# Antibody Fv variants against a WGR domain-containing protein

Target, a WGR domain-containing protein: MNLFWIKENKYYKIIFQPTLFGTMDVICAWGRIGGNLGNYKVISSKDNKDIELIIEDIKKRRKQRGYSLCS

Starting Fv, numbered sequentially along each chain: VH: EVQLVESGGGLVKPGGSLRLSCAASGFTFSDYWMHWVRQTPEKRLEWVATINQDGSEKYFPDSVKGRFTISRDNAKNSLYLQMNSLRAEDTAVYYCARALELGTESASRQMAVWGQGTTVTVSS VL: DIVMTQTPLSLSVTPGQPASISCKSSQRLEDDADEDVLNWYLQKPGQSPQLLIYYAKLRFSGVPDRFSGSGSGTDFTLKISRVEAEDVGVYYCMQGLSKPFTFGGGTKVEIK

Modelled complex:
Amino acid sequence: MNLFWIKENKYYKIIFQPTLFGTMDVICAWGRIGGNLGNYKVISSKDNKDIELIIEDIKKRRKQRGYSLCS
Amino acid sequence: EVQLVESGGGLVKPGGSLRLSCAASGFTFSDYWMHWVRQTPEKRLEWVATINQDGSEKYFPDSVKGRFTISRDNAKNSLYLQMNSLRAEDTAVYYCARALELGTESASRQMAVWGQGTTVTVSS
Amino acid sequence: DIVMTQTPLSLSVTPGQPASISCKSSQRLEDDADEDVLNWYLQKPGQSPQLLIYYAKLRFSGVPDRFSGSGSGTDFTLKISRVEAEDVGVYYCMQGLSKPFTFGGGTKVEIK
Repeated sequence: MNLFWIKENKYYKIIFQPTLFGTMDVICAWGRIGGNLGNYKVISSKDNKDIELIIEDIKKRRKQRGYSLCS
Repeated sequence: EVQLVESGGGLVKPGGSLRLSCAASGFTFSDYWMHWVRQTPEKRLEWVATINQDGSEKYFPDSVKGRFTISRDNAKNSLYLQMNSLRAEDTAVYYCARALELGTESASRQMAVWGQGTTVTVSS
Repeated sequence: DIVMTQTPLSLSVTPGQPASISCKSSQRLEDDADEDVLNWYLQKPGQSPQLLIYYAKLRFSGVPDRFSGSGSGTDFTLKISRVEAEDVGVYYCMQGLSKPFTFGGGTKVEIK
């Protein structure tokens, strides 16, 4: 399941990726629409026990920063 | 448990060279951006170098650019700092640090795990 | 280079009382995702620095909730709601937006 936001010519998306250990990694990717290279980071559930709280916080911050959810 | 252990510090004369090592354990070393940060005798923190996962990107402040080289050996879980043409102002405790997150350069923006440091003294 | 200015240089706090540390940057710290790339570190006596707060407001794993970060743009604050003896040390802010990464000069927190 993926979440996708847009603000003007910028995007922000979350990709949920299952790991080999039965846990979940959250890939955050962002950039400019039509740009060549974006940015990404991975939030590993091995290093973060409260993935659901992190996701809720990201959703809150996207809304506060003026992004519109498109998924 | 995640650990970083620095070594190779010591006393060196100005103009000399020294190679610091950082041994990593408890995490997948090759997944993370790594840093060197130093703390001067006045307790100021200064960023010294950054290297990405495969060593294809390396970054330095102007104060050390051209004199310091950063490298890593992912097979040995080891990070290195080669310091050449040392000056008195390079005297500091040198820490290696691991980035907080994985990913592109933006994932390197926090130093989440720090070693205990190794002391470098440059004096006549 | 982005200059990071911390105030005060030192604080002497009665146990159980709040503390507040200011960090100001010479440039705005918002990245392309509109996040403030401002981090807070604590160095306890005899220890290496440890991450407390990242992206101005997020607590790192294991950091007590009496620590909170606030601010945006160029003005940032770290608050300790009730200072405890284990909170003694030097606090540093750091910008991670652009290289060279730069630290504030530090704020020493002591217990009265």

Every structure and binding outcome here was predicted by computation, and nothing was measured.

## Round 1: heavy-chain L102→R

Heavy-chain L102→R, in CDR-H3, came out far ahead in the prediction and became the parent. The leucine had rested against target V42 and shared a backbone hydrogen bond with it. Arginine kept both and added a salt bridge to target D25 and a hydrogen bond to S44. Elsewhere, heavy-chain A107 met target K41, and light-chain L58 met target R61. A positive charge near the acidic D25 probably accounted for much of the gain.

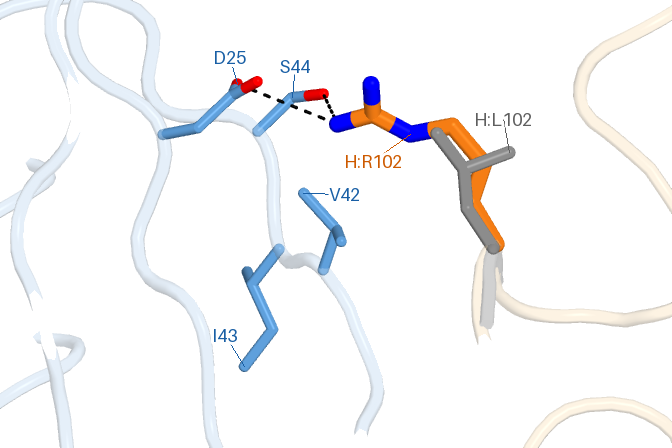
Heavy-chain L102→R, with the old side chain in gray, the new one in orange, and target D25, V42, I43 and S44 in blue. Throughout, dashed lines are the polar contacts of just the one model drawn; the text follows the consensus of the predictions, so the two can differ.

## Round 2: light-chain D34→Y

Light-chain D34→Y, in CDR-L1, ranked far lower than the parent and was dropped. The aspartate had formed salt bridges with target K7 and K10 while lying against R65 and Y67. With tyrosine, the Fv adopted a different pose, in which the new residue touched target G31 and R32 and made a backbone hydrogen bond to K10. A bulky neutral ring seemed a poor substitute for a carboxylate beside those lysines.

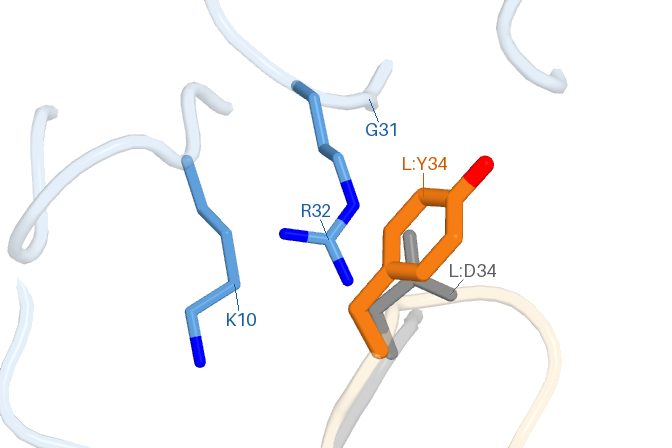
Light-chain D34→Y near target K10, G31 and R32, with the old binder overlaid on the new pose.

## Round 3: light-chain A33→L

Predicted binding was reduced by light-chain A33→L, also in CDR-L1, so alanine stayed. Both residues sat against target Y12 and W30 and hydrogen-bonded to R62 through the backbone. The differences lay around them: light-chain D32 traded a salt bridge with target R32 for a hydrogen bond to W30, and heavy-chain S106 and A107 lost their packing with target N39 and K41, respectively. The larger side chain may have displaced its neighbours.

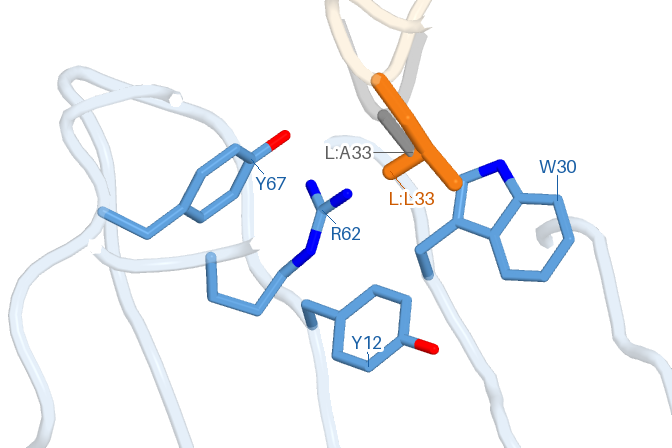
Light-chain A33→L among target Y12, W30, R62 and Y67.

## Round 4: heavy-chain E101→F and S106→A

Together, the CDR-H3 mutations E101→F and S106→A left predicted binding essentially unchanged, and the parent stood. Heavy-chain F101 touched target K41, as the glutamate had, and also reached I43. Heavy-chain A106 preserved the serine's contacts with target W30 and N39. Hydrogen bonds appeared from light-chain D34 to target Y67 and from light-chain Y55 to target K41, while heavy-chain R102 lost its bond to target S44. The mutations could each have been neutral or could have cancelled out.

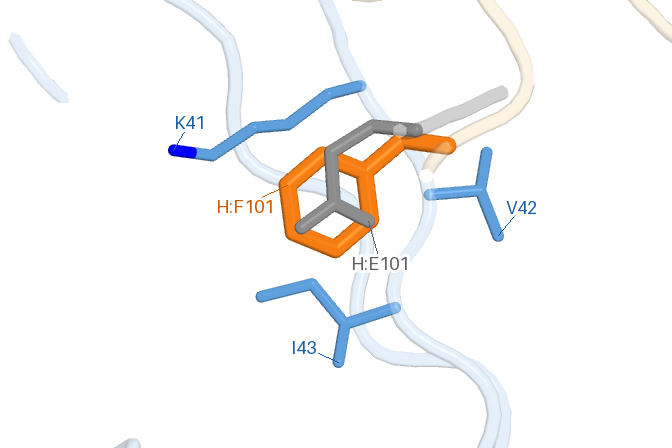
Heavy-chain E101→F beside target K41, V42 and I43.

## Round 5: light-chain L58→K

Light-chain L58→K, in CDR-L2, scored below the parent and was not kept. The leucine had leaned on target R61. Lysine did too, and gained a salt bridge to target D57, but it brought a positive charge close to that arginine. Light-chain D32 also lost its salt bridge to target R32. Repulsion on this basic helix may have outweighed the new ion pair.

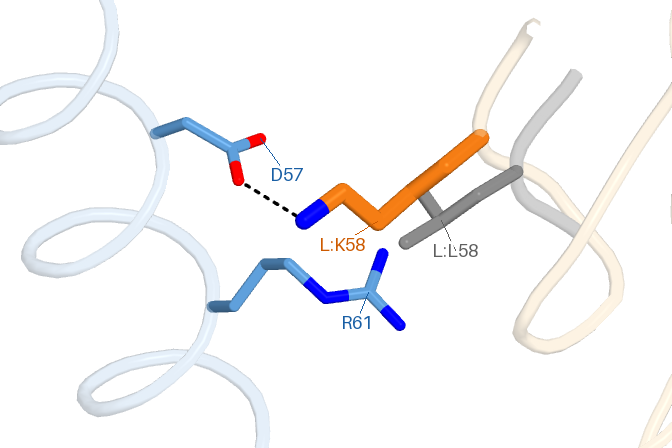
Light-chain L58→K with target D57 and R61.

## Round 6: light-chain K57→T and L58→K

Combining light-chain K57→T with L58→K improved predicted binding, and both mutations entered the parent. Light-chain K57 had made no consistent contact, whereas threonine hydrogen-bonded to target R61. Light-chain K58 behaved as before, pairing with target D57 while close to R61. Since L58→K alone had fallen behind the same parent, the difference pointed to K57→T, which plausibly helped by giving R61 a partner and removing a nearby positive charge.

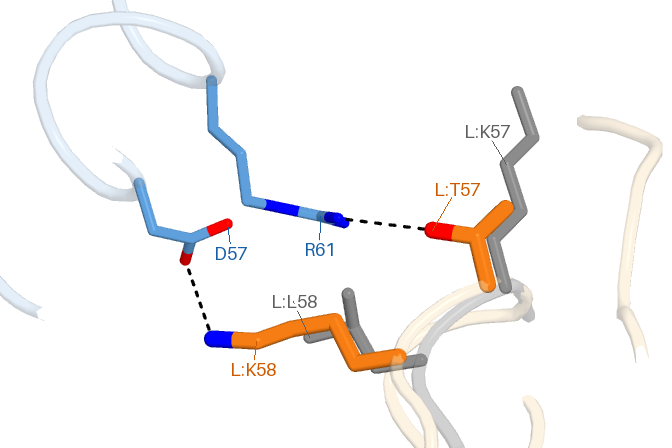
Light-chain K57→T and L58→K facing target D57 and R61.

## Round 7: heavy-chain T104→A

Heavy-chain T104→A, in CDR-H3, was predicted to be tolerated, with no gain to displace the parent. Alanine lost the threonine's side-chain hydrogen bond to the backbone of target Y40, but kept the backbone-to-backbone bond and the packing there. Heavy-chain E105 and S106 picked up hydrogen bonds along target N39 and Y40, which may have compensated for the missing hydroxyl.

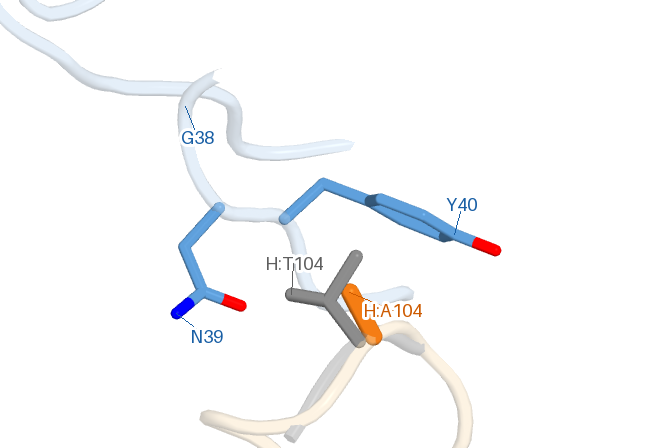
Heavy-chain T104→A alongside target G38, N39 and Y40.

## Round 8: heavy-chain G103→K

Heavy-chain G103→K came out far behind in the prediction and was discarded. This CDR-H3 glycine had only grazed target Y40 and K41, and lysine found no lasting partner. Next door, heavy-chain R102 lost its backbone hydrogen bond and packing with target V42, and heavy-chain E101 no longer lay against target K41. Glycine's small size or backbone freedom probably allowed the loop to fit along the target strand.

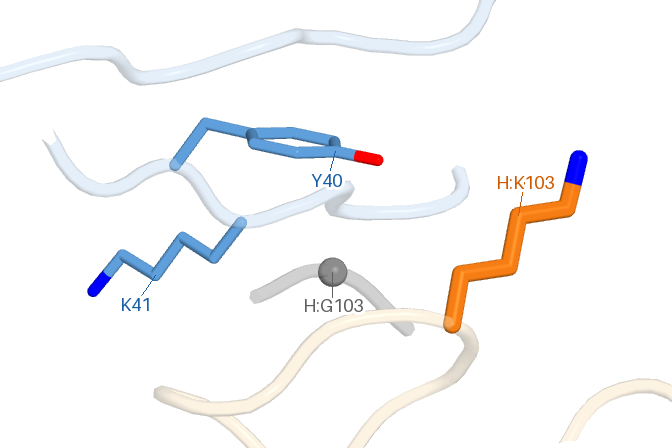
Heavy-chain G103→K next to target Y40 and K41.

## Round 9: heavy-chain R102→W and light-chain T57→E

The pair of heavy-chain R102→W and light-chain T57→E ranked lower, and neither was retained. Tryptophan maintained the contacts with target V42 but gave up those with D25 and S44. The glutamate replaced threonine's hydrogen bond with salt bridges to target R61 and R65. Those looked favorable, making the lost heavy-chain charge the likelier cause, but neither mutation was tested alone.

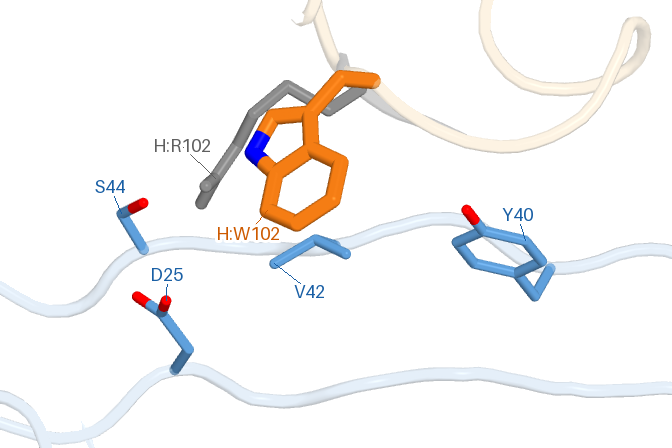
Heavy-chain R102→W with target D25, Y40, V42 and S44.

## Round 10: heavy-chain E101→F

On its own, heavy-chain E101→F scored above the parent and was carried forward. In this parent the glutamate had both touched target K41 and formed a salt bridge with it. Phenylalanine kept only the packing, while light-chain Y55 gained a hydrogen bond to the same lysine. An aromatic ring can cover a lysine's aliphatic stem, which may have been worth more than the ion pair. S106→A might have masked this benefit in round 4, although the light chain also differed then.

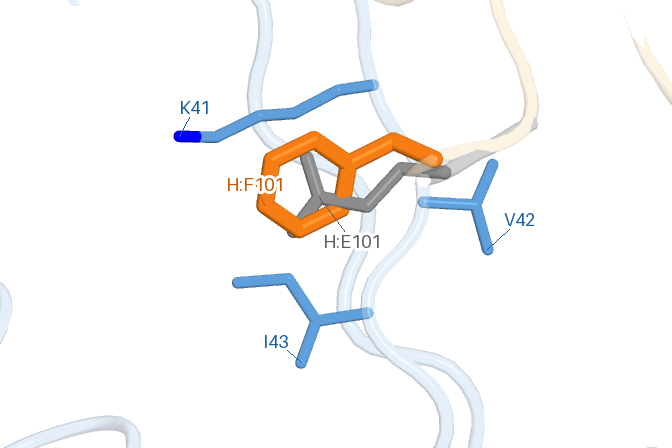
Heavy-chain E101→F shown with target K41, V42 and I43.

## Round 11: light-chain D34→Q

Light-chain D34→Q was predicted to be severely damaging, and the aspartate remained. Glutamine still touched and hydrogen-bonded to target K7 and R65, but the salt bridges to K7 and K10 disappeared, along with the contacts to Y67. Because even a polar amide fell far behind, as tyrosine had, the negative charge appeared to be what this site required.

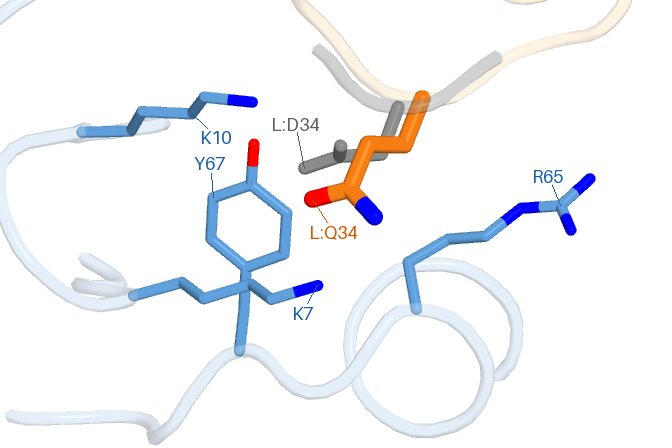
Light-chain D34→Q among target K7, K10, R65 and Y67.

## Round 12: light-chain A33→L

Applied to the updated parent, light-chain A33→L again ranked lower and was left out. Its own contacts with target Y12, W30 and R62 held. This time light-chain D34 lost its hold on target Y67, and light-chain Y55 lost its hydrogen bond to target K41. The losses differed from those in round 3, but both results suggested that extra bulk here was accommodated at the expense of other contacts.

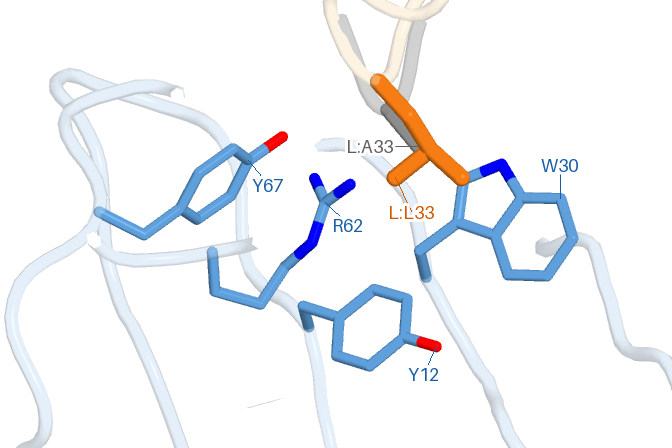
Light-chain A33→L beside target Y12, W30, R62 and Y67.

## Round 13: heavy-chain S106→Y and light-chain E35→I

Predicted binding was greatly reduced by heavy-chain S106→Y with light-chain E35→I, so the parent stood. Tyrosine stayed against target W30 and N39 but lacked the serine's hydrogen bond to N39. In CDR-L1, the glutamate had formed salt bridges with target R61, R62 and R65, whereas isoleucine merely touched R61. Light-chain D36 gained a salt bridge to target R65 without rescuing the design. Removing an acid from this arginine cluster was probably costly, though the tyrosine may have contributed.

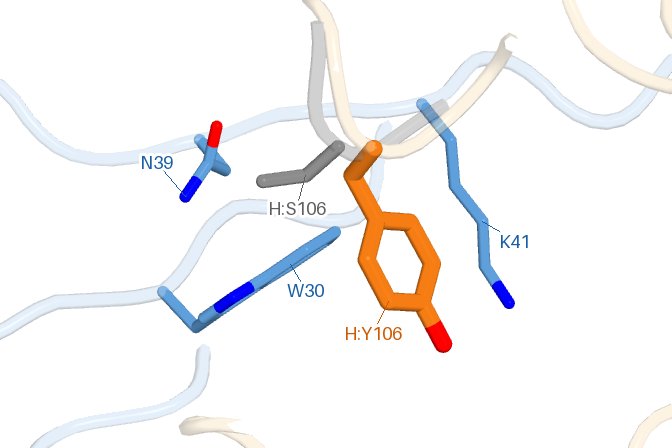
Heavy-chain S106→Y near target W30, N39 and K41.

## Round 14: light-chain K58→D

The charge reversal light-chain K58→D came out about level in the prediction, and lysine was kept. Aspartate exchanged the salt bridge to target D57 for one to R61 and removed the like-charge contact, but light-chain T57 lost its hydrogen bond to that arginine. The target helix offered a partner for either charge, and the gains and losses apparently balanced.

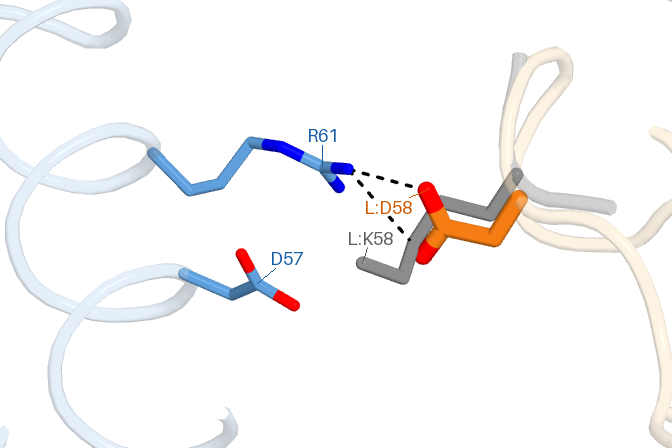
Light-chain K58→D facing target D57 and R61.

## Round 15: heavy-chain A107→E

Heavy-chain A107→E, in CDR-H3, scored below the parent and was dropped. Alanine had rested against target K41. Glutamate touched both K41 and W30, yet formed no salt bridge. Heavy-chain S106 came away from target W30, and light-chain D34 and Y55 lost their hydrogen bonds to target Y67 and K41, respectively. The longer, charged side chain probably crowded this spot.

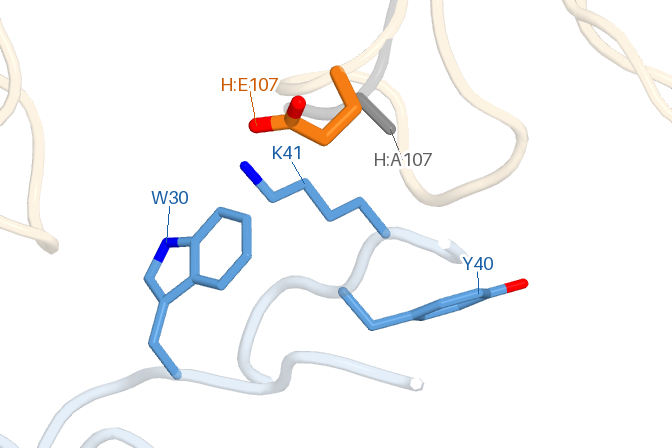
Heavy-chain A107→E with target W30, Y40 and K41.

## Round 16: heavy-chain R102→K

With heavy-chain R102→K, predicted binding was about unchanged, and arginine stayed in the parent. Lysine kept the backbone hydrogen bond and packing with target V42, but showed neither the salt bridge to D25 nor the bond to S44. Those specific contacts therefore could not fully explain round 1. A long, positive side chain in the vicinity of target D25 may have been enough.

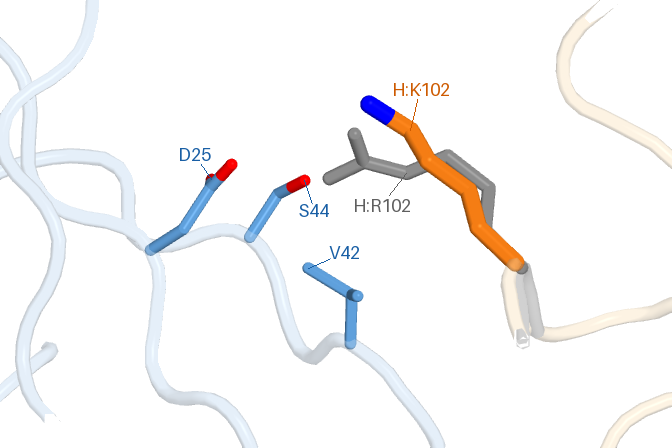
Heavy-chain R102→K near target D25, V42 and S44.

## Round 17: heavy-chain S106→F

Heavy-chain S106→F came out behind in the prediction and was not adopted. Like tyrosine in round 13, phenylalanine lay against target W30 and N39 without the serine's hydrogen bond to N39. The ring gained no new partner, so the lost bond, the added bulk or both may have been responsible.

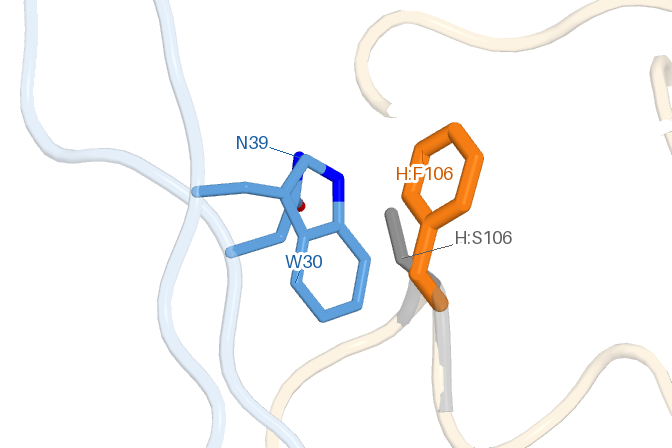
Heavy-chain S106→F beside target W30 and N39.

## The final design

The best design was the parent established in round 10, carrying heavy-chain E101→F and L102→R with light-chain K57→T and L58→K. It ranked far higher than the starting Fv, and its interface was predicted with confidence.

Final sequence: VH: EVQLVESGGGLVKPGGSLRLSCAASGFTFSDYWMHWVRQTPEKRLEWVATINQDGSEKYFPDSVKGRFTISRDNAKNSLYLQMNSLRAEDTAVYYCARALFRGTESASRQMAVWGQGTTVTVSS VL: DIVMTQTPLSLSVTPGQPASISCKSSQRLEDDADEDVLNWYLQKPGQSPQLLIYYATKRFSGVPDRFSGSGSGTDFTLKISRVEAEDVGVYYCMQGLSKPFTFGGGTKVEIK

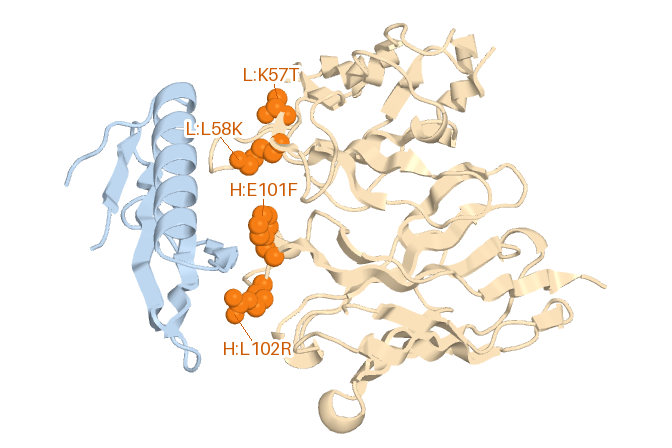
The whole final complex, with the target in pale blue, the Fv in pale orange, and the side chains that differ from the start as orange spheres.

## What the predictions favored against this target

On the heavy chain, the predictions favored a CDR-H3 lying along the target strand, with backbone hydrogen bonds from positions 102 and 104 to target V42 and Y40, and glycine between them at 103. Heavy-chain 102 did best with arginine or lysine near target D25, and heavy-chain 101 with phenylalanine against target K41. Threonine or alanine served at heavy-chain 104, and small residues suited 106 and 107.

On the light chain, they favored acids in CDR-L1 facing the target's basic patch. The clearest case was D34, opposite target K7 and K10. Light-chain E35, opposite target R61, R62 and R65, probably mattered too, although it was only changed as part of a pair. Light-chain 33 preferred alanine to leucine against target Y12 and W30. In CDR-L2, threonine was preferred to lysine at 57, and with it in place, 58 accepted either charge.

The changes to avoid were removing the charge from light-chain D34, putting a long side chain at heavy-chain 103, and enlarging light-chain 33 or heavy-chain 106 and 107.